Designing a minibinder for orotidine-5'-phosphate decarboxylase

The binder covers a surface of Microbacteriaceae orotidine-5'-phosphate decarboxylase made up of a helix near the N-terminus, the loop and strand that follow it, and parts of neighbouring strands and loops. Nothing was measured in a lab: the structures and the outcomes are all computed predictions.

Target sequence: MRSFGARLWDSLGQFGPLCVGIDPHASLLESWGLDATADGARRFGLRVVEACAGRVGVVKPQVAFFERYGSAGFAALEDILAAARSAGLIVIADAKRGDIGTTMDGYAAAWLEPGSPLEADAVTLSPYLGPDSLYATITTAIRREKGVFVLAATSNPEGLPVQTALTRDDSAPGDESVAARVAREIGSQ

Starting binder, 67 residues: ERYLLDVDTDGKRFTVNNFGSRIAQSYTGKWLSDTKLRLVNDDDPTDVLEVDLASKTVIHRLNGKVQ

Folding the sequences together gives this model.
Amino acid sequence: MRSFGARLWDSLGQFGPLCVGIDPHASLLESWGLDATADGARRFGLRVVEACAGRVGVVKPQVAFFERYGSAGFAALEDILAAARSAGLIVIADAKRGDIGTTMDGYAAAWLEPGSPLEADAVTLSPYLGPDSLYATITTAIRREKGVFVLAATSNPEGLPVQTALTRDDSAPGDESVAARVAREIGSQ
Amino acid sequence: ERYLLDVDTDGKRFTVNNFGSRIAQSYTGKWLSDTKLRLVNDDDPTDVLEVDLASKTVIHRLNGKVQ
């Protein structure tokens, strides 16, 4: 009942299918009459949270649009995450983190542990260093009733050469695309 | 089937996740009202999602036929 998957399923039933991105790129801030600064991004995100509360179940802040402003950008993101949590929204932090060993422990602590100022309900992960490198973070997510979204195939055209490259696997006939192998290995966990 | 519709803040680009599918697809959306959306698959113009946010429903049509 309290797993991330169950919470997401219930939210989709209660509020419908929409997940609203919080993507304060500079031209969007300008179109809303806001400065391209950490404070502009903060005001933008808080307005989006307010509009979503009671209408939409899920928001997805794009971390890059906050981190470009340094510590002030992360402070803005923390305010938005706190507001989204208080509004009862499920939050997917689009951080695209991917690393190995204890470095992934640091990302799990930042994005998934209760009490972190960056605490989200789920985080996006990059599998480029191998899907097994994500195991500790996935385990932490399950333990904390949080989610992960692993980026096996993306819509951007620059990703196609990597995602469609074929792999050799002695235990399987034929070649398998990188994207298909990542999906299969994640699914086996 | 339940859908997660990941929309950018402009309300124009959508990544769609079917809860039973592991592959997200890109759709372009048009708001028909404050609560109604029409999404067309960027790779297949016959693949349409009709979304009513007030009733919280998604109707999937392929070649005009409800799925």

Each trial makes substitutions in the running best, initially the starting binder, and is compared with it.

Trial 1. Binder Tyr3 grazes target Leu12 and Pro17, binder Val51 grazes Pro17, and binder Lys56 rests on the target's Gln14, Phe15 and Gly16. Do Y3L, V51M and K56Y together tend to improve or spoil predicted binding? Result: They tend to spoil it and are dropped. The variant has no reliable pose, so contacts cannot show which substitution is responsible.

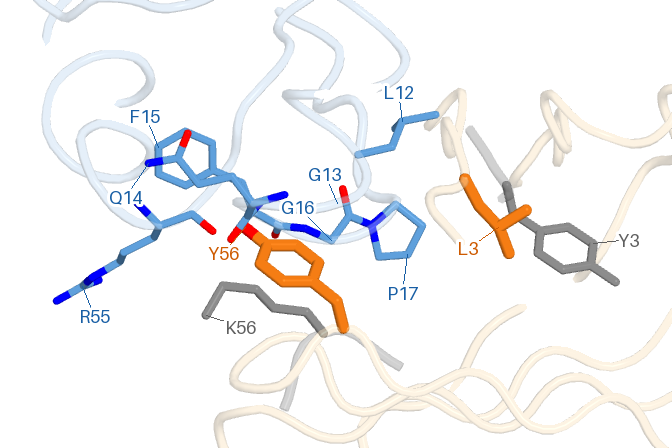
K56Y and Y3L, overlaid on the earlier pose near target Leu12 to Pro17, with old side chains gray, new ones orange and target residues blue. Only one of the repeated predictions is pictured each time, with dashes for its possible hydrogen bonds; a bond that most other predictions lack is treated as absent in the text.

Trial 2. Binder loop residue Asp10 has no lasting target contact, while binder Lys56 lies along target Gln14 to Gly16. Would you expect D10N with K56V to loosen the binder's hold? Result: Yes, the predicted hold loosens, and both are discarded. No dependable pose emerges. Both losing variants so far replace Lys56, hinting that its long, flexible chain suits this helix end, though neither isolates it.

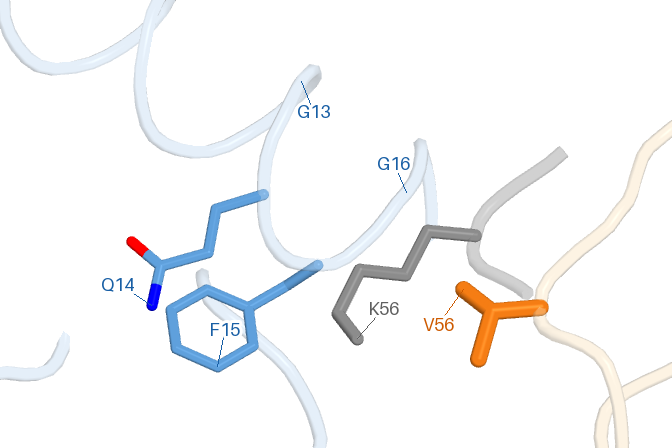
K56V beside target Gly13, Gln14, Phe15 and Gly16.

Trial 3. In the binder's first strand, Val7 touches target Leu18 and forms a backbone hydrogen bond with target Cys19. Binder Val58, in the sixth strand, sits against target Pro17. Which way does predicted affinity move with V7I and V58G? Result: Downward, so neither is kept. The pose is uncertain. Glycine may uncover Pro17 and weaken its own strand, or isoleucine may crowd the strand pairing.

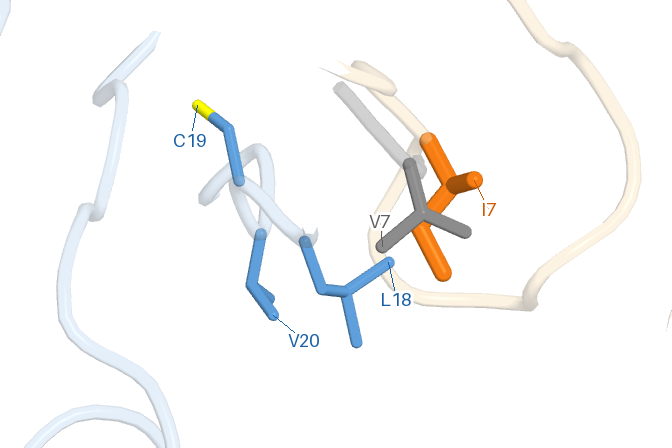
V7I beside target Leu18, Cys19 and Val20.

Trial 4. Binder Leu53 reaches from a loop onto target Pro17 and Leu18, and binder Lys56 covers the adjoining Gln14 to Gly16. Is predicted binding gained or reduced with L53Y and K56Y? Result: Reduced, and the starting design remains the running best. The variant cannot be placed with confidence. Two aromatic rings may be too bulky here, but their effects cannot be separated.

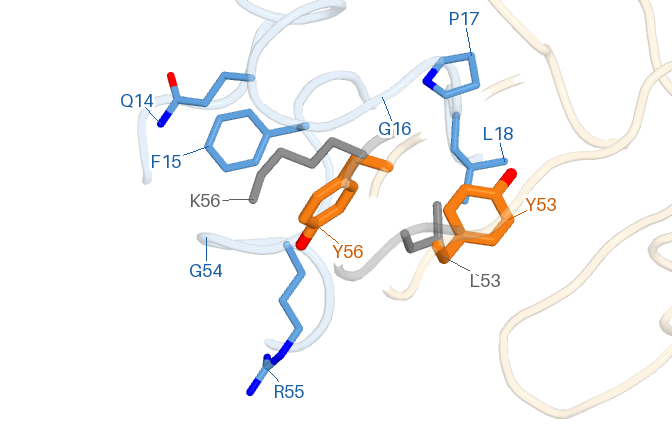
K56Y and L53Y near target Gln14 to Leu18, Gly54 and Arg55.

Trial 5. Binder Leu4, in the first strand, nestles among target Leu12, Cys19, Val58 and Phe149. Is the predicted effect of L4M on affinity enhancing, neutral or detrimental? Result: Enhancing, and Met4 is carried forward. The pose shifts, and Met4 keeps target Leu12, Cys19 and Phe149 while trading Val58 for Leu8 and Ile92. Its longer, unbranched chain probably bends to fit this hydrophobic pocket better.

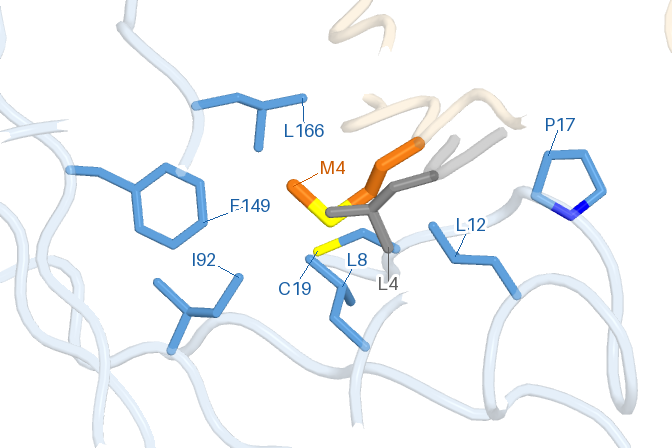
L4M among target Leu8, Leu12, Cys19, Ile92 and Phe149.

Trial 6. Binder Leu5 leans on target Pro17 and forms backbone hydrogen bonds with Pro17 and Cys19. Binder Ala24, in the third strand, touches target Thr164. Is the L5R, A24L variant predicted to bind worse than the running best? Result: Yes, far worse, and it is set aside. No trustworthy pose is found. A charge in the nonpolar strand contact could be costly, as could extra bulk at binder position 24.

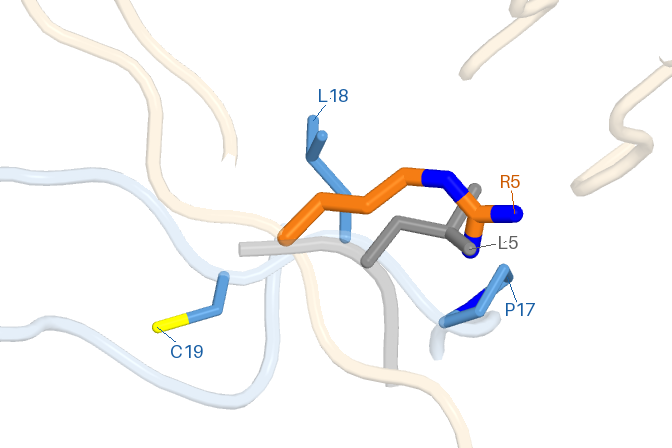
L5R beside target Pro17, Leu18 and Cys19.

Trial 7. Binder loop residue Phe19 lies on the target helix at Leu8, Trp9 and Leu12, and binder Ala24 meets target Thr164. Do F19L and A24S tend to improve or spoil predicted binding? Result: They tend to improve it, and both are kept. Binder Leu19 touches target Leu8 and Leu12, while binder Ser24 makes no stable contact. The pose shifts, and binder Arg2 leaves target Gly13 as binder Asp6 loses its salt bridge to target Lys60. Leucine may seat better against the helix, but the contacts do not explain the gain.

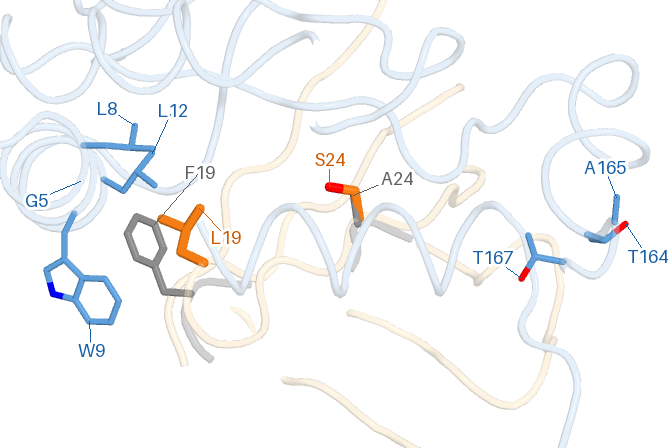
F19L and A24S with target Leu8, Trp9, Leu12 and Thr164.

Trial 8. Binder Met4 occupies the pocket formed by target Leu8, Leu12, Cys19, Ile92 and Phe149. Would you expect M4V to loosen the hold? Result: Yes, the predicted hold loosens greatly, so Met4 stays. The variant has no reliable pose. Valine is also hydrophobic, but it is probably too short to fill a pocket that leucine and methionine can reach into.

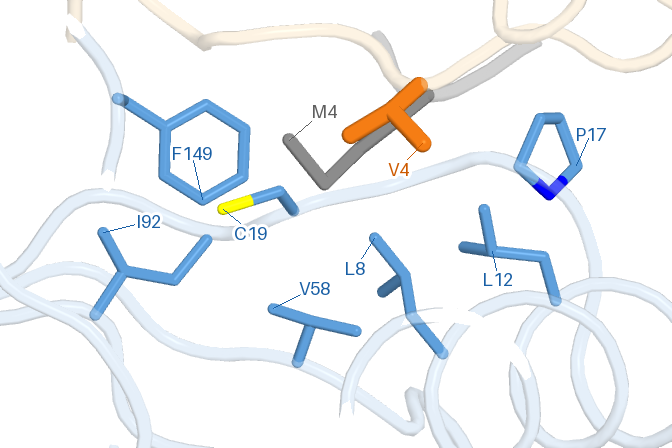
M4V, overlaid on the earlier pose, among target Leu8, Leu12, Cys19, Ile92 and Phe149.

Trial 9. Binder Met4 sits in that same pocket, and the backbone of binder Val7 now hydrogen-bonds to target Cys19 and Gly21. Which way does predicted affinity move with M4I and V7Y? Result: Sharply downward, and both are dropped. The binder's placement is uncertain. Isoleucine branches near the backbone as valine does and may fit the pocket poorly, although the large tyrosine could equally be responsible.

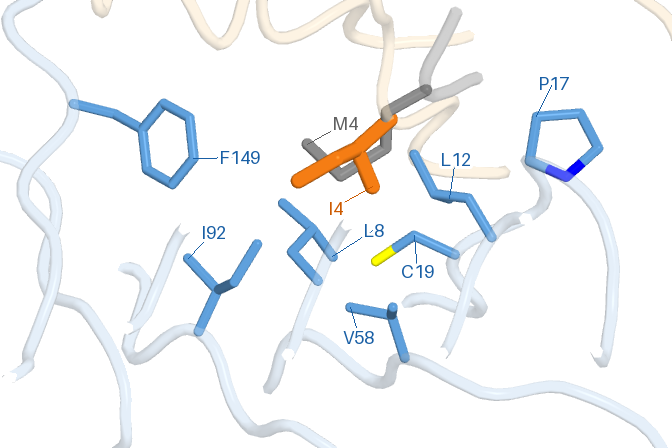
M4I among target Leu8, Leu12, Cys19, Ile92 and Phe149.

Trial 10. Binder Val7 pairs with the backbone of target Cys19 and Gly21, and binder Leu53 covers target Pro17 and Leu18. Is predicted binding gained or reduced with V7L and L53I? Result: Reduced, leaving the running best unchanged. Binder Leu7 only brushes Cys19 and Gly21, and binder Ile53 has no consistent contact. The salt bridge from binder Asp6 to target Lys60 returns, but apparently cannot make up for the weaker pairing and packing.

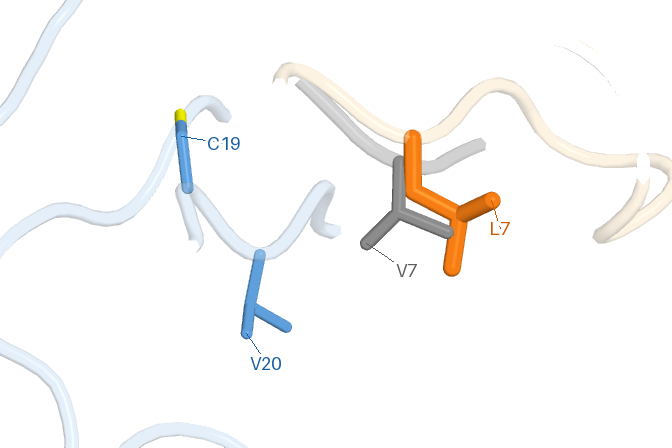
V7L beside target Cys19 and Val20.

Trial 11. Binder Asp6, in the first strand, touches target Cys19 and Lys60. In the next loop, binder Thr9 hydrogen-bonds to target Asp23 and touches Leu28. Is the predicted effect of D6A with T9S enhancing, neutral or detrimental? Result: Strongly enhancing, and both are carried forward. Binder Ala6 touches only Cys19. Binder Ser9 gives up Leu28 but hydrogen-bonds to the backbone of Gly21 and to both the backbone and side chain of Asp23. Losing threonine's methyl may let the loop settle closer, and alanine may spare the cost of burying a charge. The credit cannot be divided.

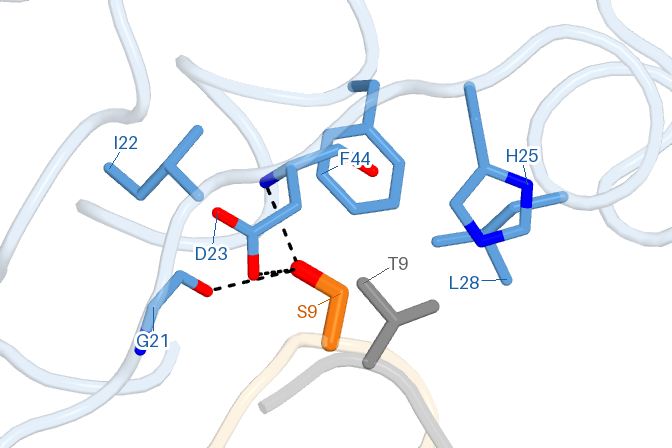
T9S near target Gly21, Asp23, His25 and Leu28.

Trial 12. Binder Asn17, in the second strand, touches target Phe149, binder Ser24 has no stable contact, and binder Val51 grazes target Pro17. Is the N17Y, S24I, V51L variant predicted to bind worse than the running best? Result: Yes, much worse, and it is discarded. Binder Tyr17 adds target Gln163, Ile24 reaches target Pro161, and Leu51 presses on Pro17. However, binder Leu19 loses target Leu12 and binder Leu53 loses target Leu18. The added bulk may prop the binder away from more valuable contacts.

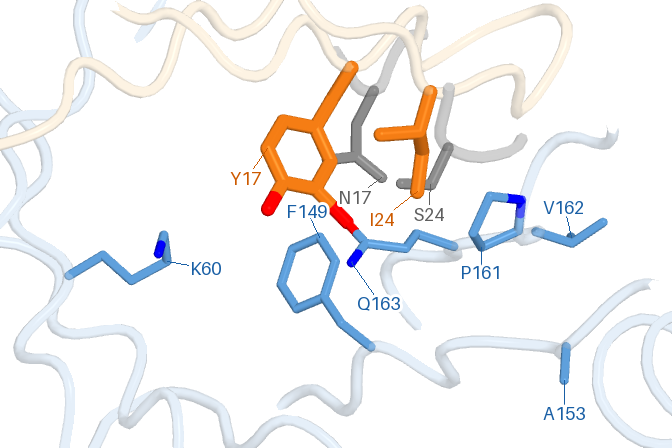
S24I and N17Y near target Phe149, Pro161 and Gln163.

Trial 13. Binder Arg2, in the first strand, lies along the target helix at Trp9 and Leu12 and hydrogen-bonds to the Trp9 backbone. Does R2F tend to improve or spoil predicted binding? Result: It spoils it badly, so Arg2 stays. No dependable pose emerges. Arginine offers both a long chain for packing and a hydrogen-bonding tip, a combination that a rigid, nonpolar ring presumably cannot replace.

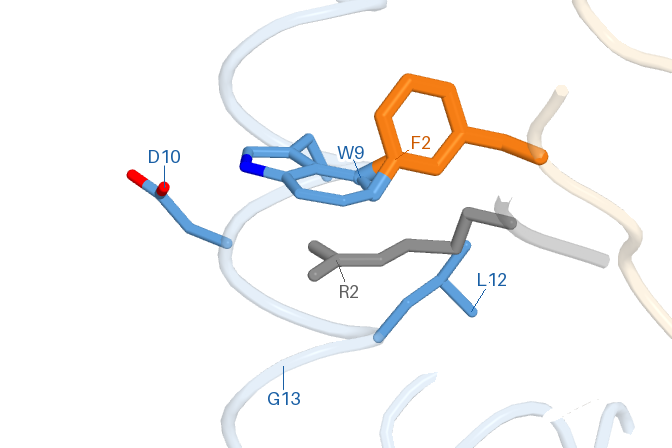
R2F beside target Trp9, Asp10, Leu12 and Gly13.

Trial 14. Binder Ser9 hydrogen-bonds to target Gly21 and Asp23. Would you expect S9A to loosen the hold? Result: Yes, the predicted hold loosens, and Ser9 is retained. The pose shifts, binder Ala9 merely skims target Asp23 and His25, and binder Val7 loses its backbone bond to Gly21. Small size alone is not enough, so the hydroxyl probably secures this end of the strand.

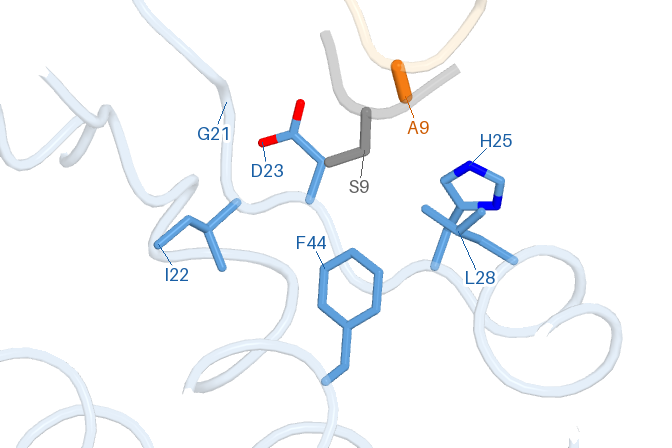
S9A near target Gly21, Asp23 and His25.

Trial 15. Binder Val7 rests on target Leu18 and pairs with the backbone of Cys19 and Gly21. Which way does predicted affinity move with V7P? Result: Downward, so Val7 stays. Binder Pro7 makes only glancing contact with Leu18 and Cys19, and binder Ser9 loses its hydrogen bonds to target Asp23. A new bond from binder Arg13 to the target Ser155 backbone does not compensate. Proline lacks a backbone NH, which likely breaks the pairing and displaces the following loop.

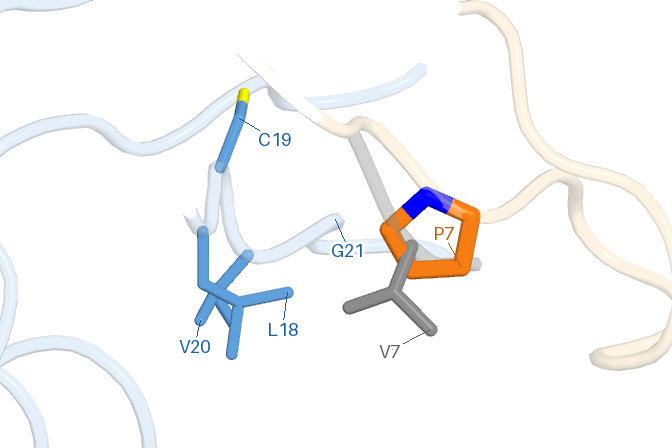
V7P beside target Leu18, Cys19, Val20 and Gly21.

Trial 16. Binder Ala6 touches target Cys19, while binder Ile23, in the third strand, has no lasting target contact. Is predicted binding gained or reduced with A6V and I23V? Result: Reduced, and neither is kept. Binder Val6 touches target Lys60 as well as Cys19, and binder Val23 stays clear of the target. Valine may crowd the lysine, though an effect of I23V on the binder's fold cannot be excluded.

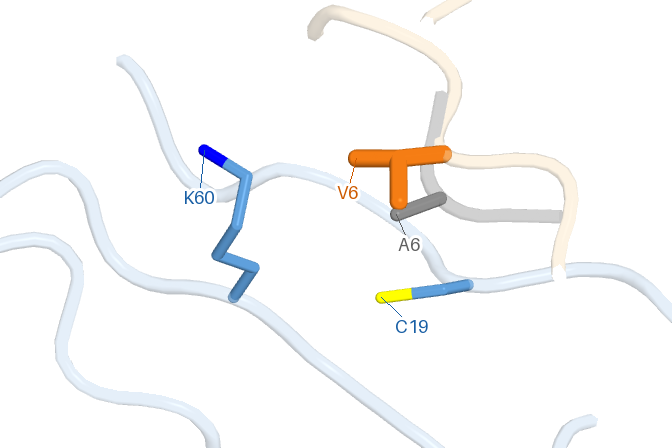
A6V beside target Cys19 and Lys60.

Trial 17. Binder Arg13, in the second strand, and loop residue Ser21 make no stable target contacts, while binder Asn17 touches target Phe149. Is the predicted effect of R13K, N17T and S21T enhancing, neutral or detrimental? Result: Enhancing, and all three are kept. Binder Lys13 and Thr21 stay off the target, and Thr17 only grazes Phe149, so the contacts leave the gain unexplained. Threonine's preference for strands might steady the binder's sheet.

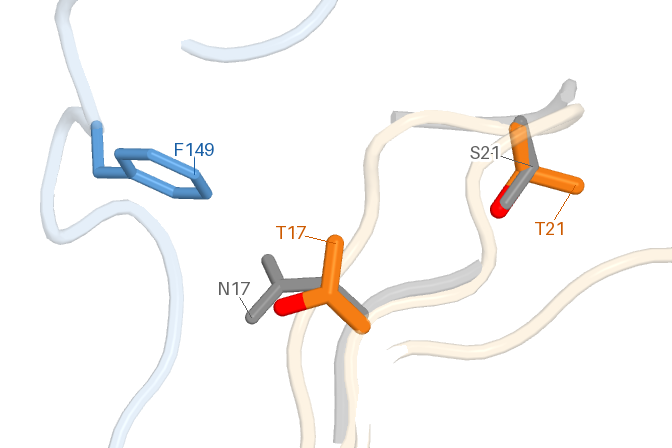
N17T and S21T, shown with target Phe149.

The best design overall carries L4M, D6A, T9S, R13K, N17T, F19L, S21T and A24S. It has a confidently modelled interface and is predicted to bind far better than the starting design.

Final binder: ERYMLAVDSDGKKFTVTNLGTRISQSYTGKWLSDTKLRLVNDDDPTDVLEVDLASKTVIHRLNGKVQ

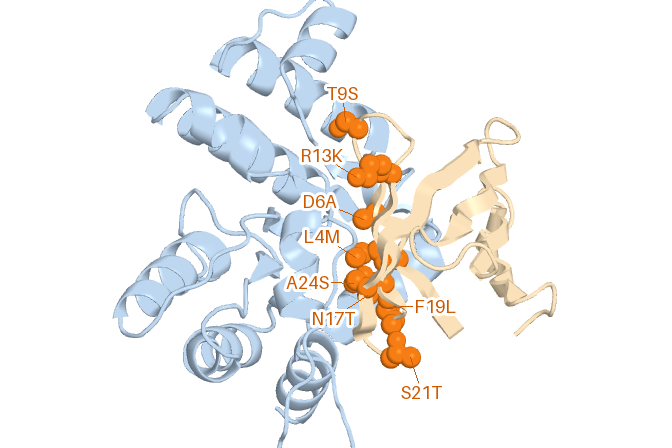
The final complex, with the target pale blue, the binder pale orange and side chains that differ from the start as orange spheres.

The predictions favor a binder whose first strand pairs with the target backbone at Pro17, Cys19 and Gly21, through binder Leu5 and Val7. Along that strand, they favor long, flexible methionine at position 4 for the hydrophobic pocket and arginine at position 2 against the target helix. Just beyond it, position 9 needs a small hydroxyl-bearing side chain for target Gly21 and Asp23.

Evidence from combined substitutions is less certain. It favors a small, uncharged residue at binder position 6, Leu19 against the target helix, and keeping binder Leu53, Lys56 and Val58 around the target's Gln14 to Leu18 stretch.

The predictions argue against a short, branched residue at binder position 4, phenylalanine at 2, proline at 7 and loss of the hydroxyl at 9. Variants that add bulk at the edges also fare poorly, and a salt bridge to target Lys60 appears dispensable.